User: The target is an HPr domain-containing protein: MTETCVCRETVSNEAGLHARPCHALVSAALEFESGLRVSHGGREVNGKSILELMTLGVVCGGELEFRAEGPDAEALIARVSELVSSGFGEGF

The starting nanobody, numbered sequentially along its chain, is: QLQLVESGGGLVQAGGSLRLSCTASGSIKRMGWFRQGPGKEREFVAYIHWAYGWTYYADSVKGRFTISRDNAKNTLYLQMNSLKSEDTAVYYCAAKPLDPDAESVWGKGTRVTVSS

Structure prediction before any mutation:
Amino acid sequence: MTETCVCRETVSNEAGLHARPCHALVSAALEFESGLRVSHGGREVNGKSILELMTLGVVCGGELEFRAEGPDAEALIARVSELVSSGFGEGF
Amino acid sequence: QLQLVESGGGLVQAGGSLRLSCTASGSIKRMGWFRQGPGKEREFVAYIHWAYGWTYYADSVKGRFTISRDNAKNTLYLQMNSLKSEDTAVYYCAAKPLDPDAESVWGKGTRVTVSS
């Protein structure tokens, strides 16, 4: 049975969602079977594409919505949520 | 309040290995290691999510350092292999308590010196 899971997170990194955080998100998402969509400012992109994620232009304080769909969607959402909420180590 | 006790630092030759330990006295959401080299700002090294075991590493240590935990001992480890002179630093254990209102806690640090 395919599950759809959604969560929202605020980016706390001073430089925003720049290349390093985007790479971390994509690398993590690729370990899961479920698809991942990432939304910001009315735009939705593929969460498994670093180039698409970089187009969102998310600054510090910006909100992200993650939507995962697939057999491991809940775990994928938990993983990406943890990465953002930890500030990718920066906000520990 | 959550308390942290670090150990395992020392002097080691380049290319060598060292294992750091940090024992916590409470319930943990995530734990990690940071380091501060001479004249440098403190930088992130690695963290582990306590319940799920998910890890995240700084690029500079990926492939050389391994973070792990032992739930029964409430202890965090950092296995450092292929050490380089630039790894010389005071290494700090840090923990985010499970209680969302509690502030993150930092250890006093343990010194690692890598000689050539």

Reply: All structures and mutation effects here come from computational predictions, not measurements.

User: What is the net effect on binding of the nanobody mutation M31→A?

Reply: A predicted net loss. M31 only grazes target F92, yet with alanine the binder has no reliable placement. So slight a contact doesn't explain this; methionine may support the nanobody's own fold.

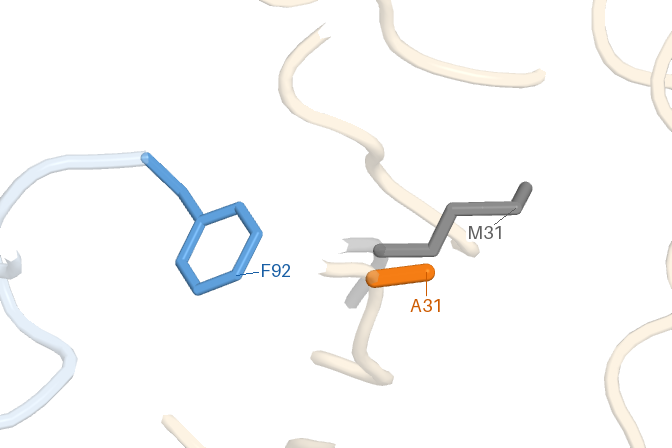
M31→A near target F92, with the old side chain gray, the new one orange and target residues blue. Here and below, any dashes link polar atoms that lie close in one sampled model; the text counts only contacts that most of the models share.

User: Rate A94→I on the starting design: helps, hurts, or neutral?

Reply: It is predicted to help, and this variant becomes the best design so far. Both side chains rest against target F92, but the larger isoleucine probably fits the ring more snugly. Binder R30 gains a hydrogen bond to F92's backbone, binder K96 now meets F92, and binder F34 shifts from F92 to target E90.

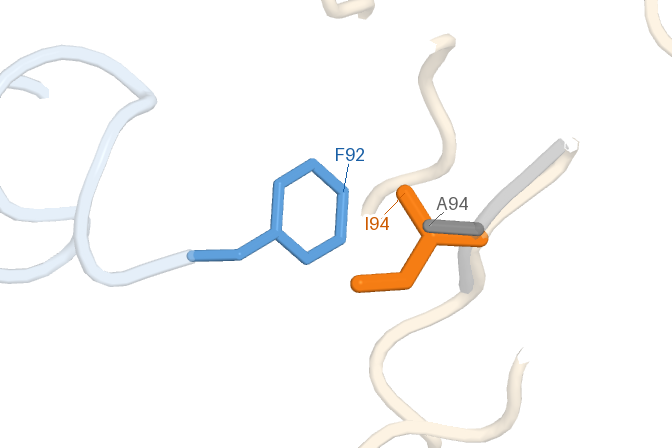
A94→I beside target F92.

User: Building on that, should Y47→V go into affinity maturation?

Reply: No; predicted binding falls sharply. Y47 lies against target E82, S86, G89 and F92. Valine probably cannot span that surface, and no convincing complex emerges.

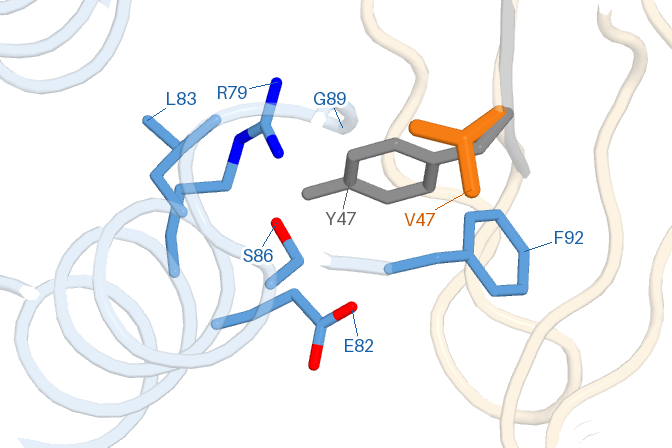
Y47→V overlaid on the earlier pose, with target residues including E82, S86, G89 and F92.

User: Are H49→N and D99→N together favourable or unfavourable?

Reply: Favourable in the prediction, so both are carried forward. N49 keeps histidine's contact with target E82 and adds a hydrogen bond, as suits an amide facing a carboxylate. Binder F34 regains target F92, binder W54 reaches target F32, and binder Y47 gains a hydrogen bond to target R79 while losing its packing against S86. Position 99 makes no consistent target contact before or after, so N49 is the likelier contributor, though this variant cannot separate them.

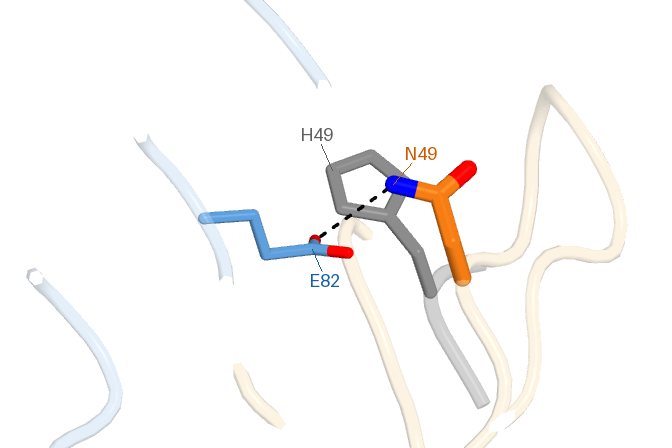
H49→N beside target E82.

User: What is the net effect of R30→H on the best design so far?

Reply: A large loss in predicted binding. R30 touches target E82, S86 and F92, forming a salt bridge with E82 and a hydrogen bond to F92's backbone. Histidine, shorter and mostly uncharged, probably cannot make both links, and the binder's placement becomes uncertain.

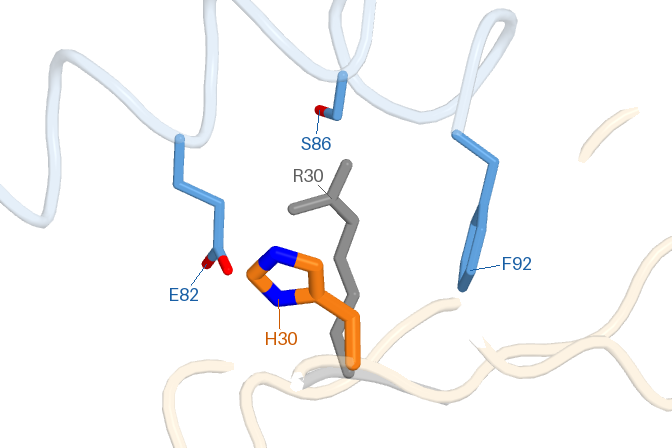
R30→H overlaid on the earlier pose, with target E82, S86 and F92.

User: Does R30→G with Y56→N help, hurt, or do neither?

Reply: It is predicted to hurt badly, leaving no dependable binding mode. Glycine removes the salt bridge, while asparagine replaces a ring that sits against hydrophobic target residues A24, L83 and F88. Either loss could be responsible.

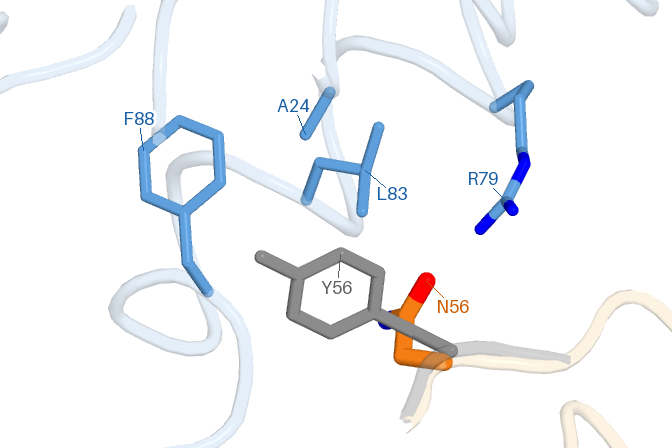
Y56→N overlaid on the earlier pose, with target A24, R79, L83 and F88.

User: Should R30→I be taken forward?

Reply: No; it is expected to undermine binding severely, and the complex is poorly defined. Isoleucine offers hydrophobic bulk but no charge or side-chain hydrogen bonds, suggesting that bulk alone is insufficient beside target E82.

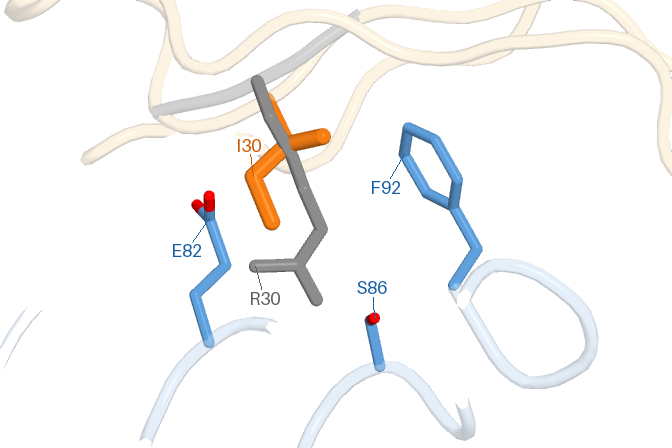
R30→I overlaid on the earlier pose, with target E82, S86 and F92.

User: State whether R30→N with N49→R is favourable or unfavourable.

Reply: Strongly unfavourable for computed binding, with no clear docking position. Both original residues engage target E82. An arginine at 49 apparently cannot stand in for the one at 30, though the two mutations' effects are entangled.

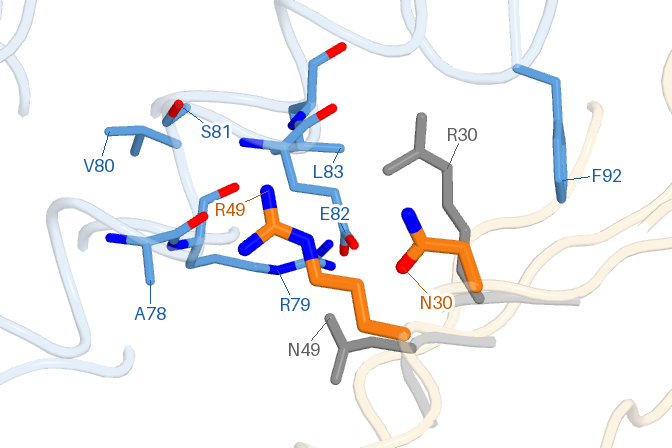
R30→N and N49→R overlaid on the earlier pose, with target A78 through L83 and F92.

User: What does A95→Y do to binding overall?

Reply: It brings a large predicted loss. A95 only brushes target F92, and with tyrosine the binder finds no settled position. The ring may crowd the interface or disturb the nanobody's fold.

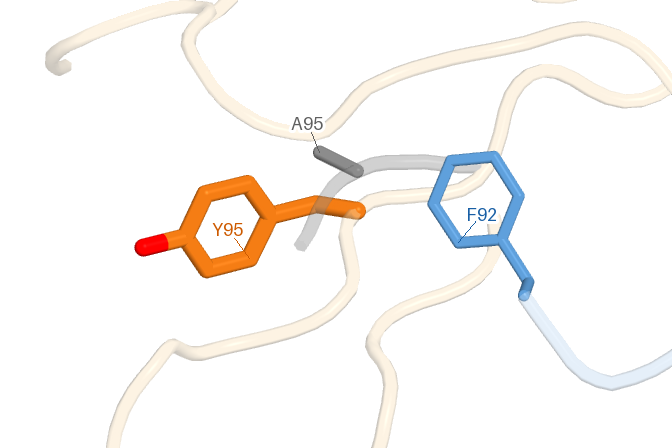
A95→Y overlaid on the earlier pose, with target F92.

User: Rate G32→V: helps, hurts, or neutral?

Reply: It hurts greatly in the prediction, which yields no trustworthy complex. Binder G32 hardly contacts target F92, but having no side chain may leave room for that ring, which valine would obstruct.

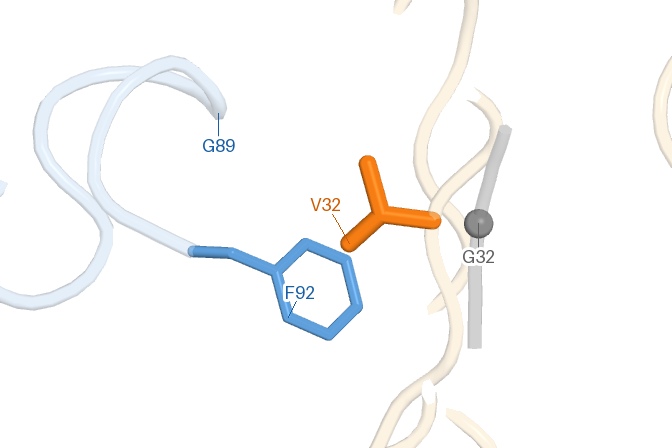
G32→V overlaid on the earlier pose, with target G89 and F92.

User: Does Y47→Q belong in the affinity-maturation round?

Reply: No; modelled binding is far worse, and the placement is unreliable. In the best design so far, Y47 hydrogen-bonds to target R79 and E82 and lies against E82, G89 and F92. Glutamine can form hydrogen bonds and valine is hydrophobic, yet neither substitutes, so tyrosine's broad ring and distant hydroxyl may both matter.

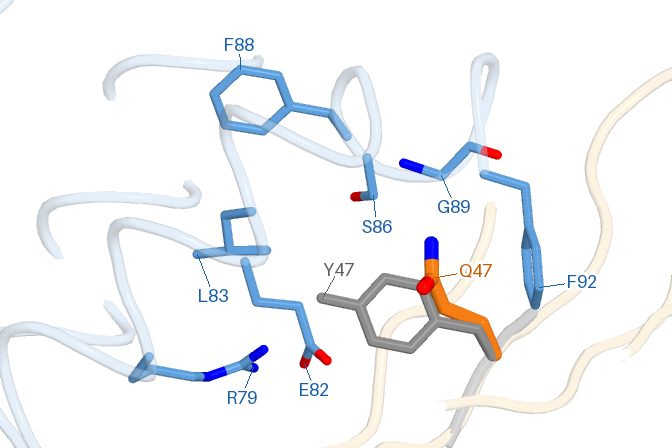
Y47→Q overlaid on the earlier pose, with target residues including R79, E82, G89 and F92.

User: Is R30→S with I94→F favourable or unfavourable?

Reply: Very unfavourable, by prediction, with no well-defined complex. Serine cannot reproduce arginine's salt bridge to target E82, and phenylalanine may be too large where I94 meets target F92. Losing R30 could be enough, so phenylalanine's own effect is unknown.

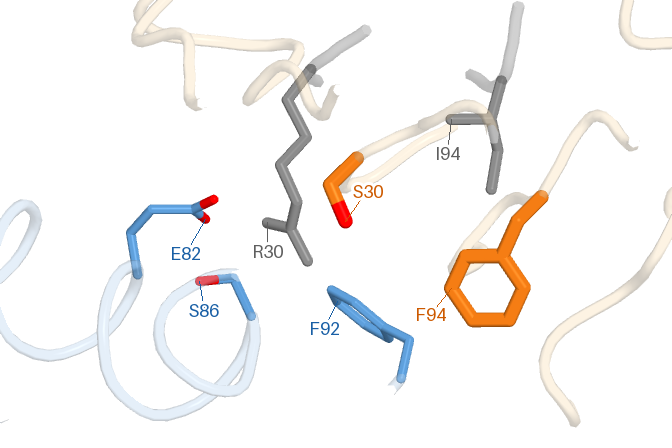
R30→S and I94→F with target E82, S86 and F92.

User: What is the net effect of W54→F?

Reply: A net gain in predicted binding, making this the best design so far. Tryptophan contacts target F32, A75, A78 and R79. Phenylalanine keeps all but A78, while binder Y52 now settles against A75 and A78. The smaller ring may let the two aromatics share this largely hydrophobic patch.

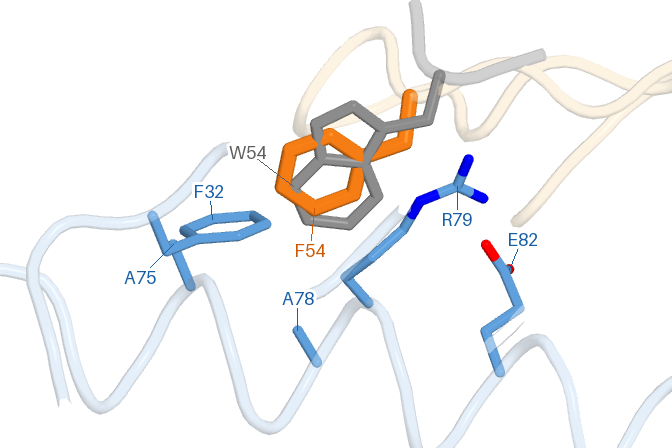
W54→F with target F32, A75, A78, R79 and E82.

User: How does R30→I with G32→Y rate?

Reply: It is predicted to hurt severely, and no credible pose remains. R30→I, already damaging alone, gives up the polar links to target E82 and F92. Tyrosine might also crowd F92 where glycine scarcely reaches it, but its share is unclear.

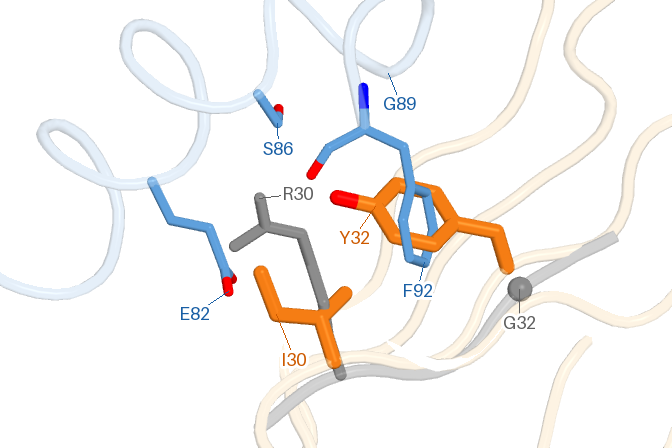
R30→I and G32→Y overlaid on the earlier pose, with target E82, S86, G89 and F92.

User: Should R30→Y with I94→A be adopted?

Reply: No; expected binding drops steeply, and the docking is uncertain. Tyrosine lacks the positive charge that complements target E82, and alanine undoes the earlier beneficial mutation beside target F92. Both plausibly contribute.

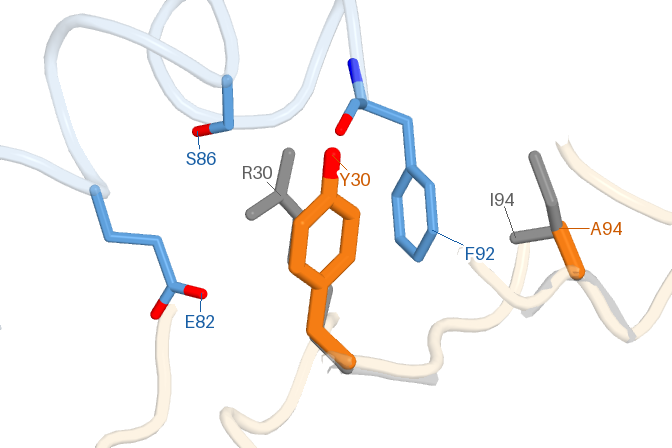
R30→Y and I94→A overlaid on the earlier pose, with target E82, S86 and F92.

User: State whether N49→S is favourable or unfavourable.

Reply: Unfavourable in the prediction. N49 hydrogen-bonds to target E82, whereas serine makes only glancing contact. Its hydroxyl probably sits too close to the binder's backbone to reach.

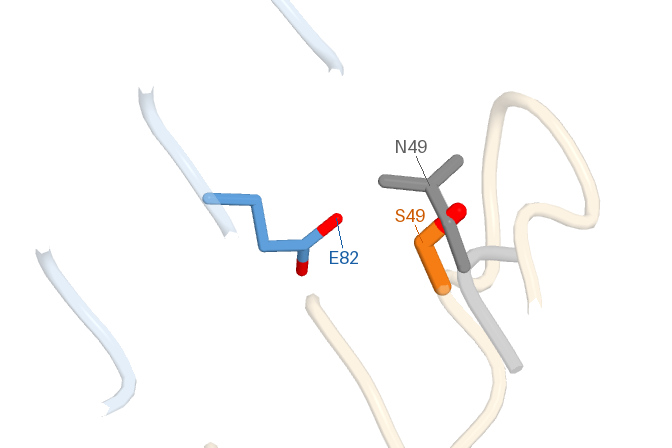
N49→S beside target E82.

User: What is the net effect of M31→E?

Reply: A large predicted loss, with no reliable bound arrangement. Methionine's faint contact with target F92 again explains little. If it supports the nanobody's core, a buried charge would be more disruptive than alanine, which fits both outcomes.

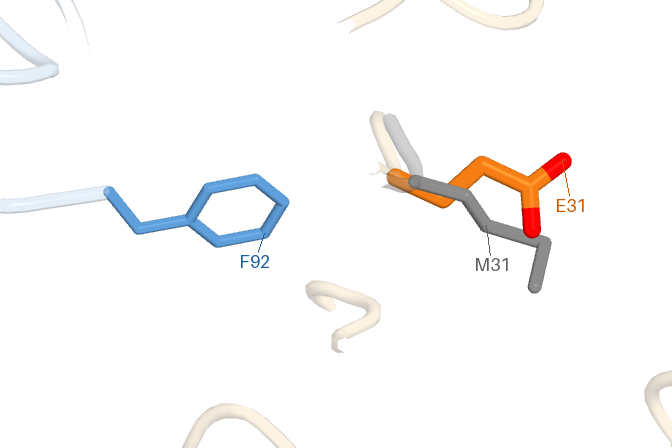
M31→E overlaid on the earlier pose, with target F92.

User: Which design is best overall?

Reply: The one carrying H49→N, W54→F, A94→I and D99→N. It has a confidently modelled interface and is predicted to bind far better than the start.

Its sequence is: QLQLVESGGGLVQAGGSLRLSCTASGSIKRMGWFRQGPGKEREFVAYINWAYGFTYYADSVKGRFTISRDNAKNTLYLQMNSLKSEDTAVYYCIAKPLNPDAESVWGKGTRVTVSS

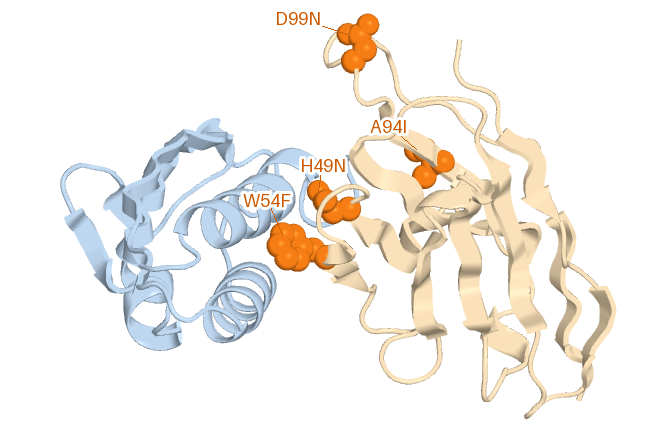
The final complex, with the target pale blue, the binder pale orange and side chains that differ from the start as orange spheres.

User: What does this target want from a binder?

Reply: The predictions favour polar partners with enough reach for target E82: arginine at binder position 30 for a salt bridge and asparagine at 49 for a hydrogen bond. Around target F92, they favour close packing from binder F34, Y47, I94 and K96, with tyrosine preferred at 47 and isoleucine over alanine at 94. On the patch formed by target F32, A75, A78 and R79, they favour phenylalanine over tryptophan at 54, alongside binder Y52.

The final model also places binder Y56 against target A24, L83 and F88, bonds binder T55's backbone to target R79, and pairs binder D59 with target R20, though no variant tests these alone.

The predictions argue against replacing binder R30 or Y47, shortening N49, adding bulk at G32 or A95, or swapping M31 for a small or acidic residue. Even positions that hardly meet the target can have little tolerance for change.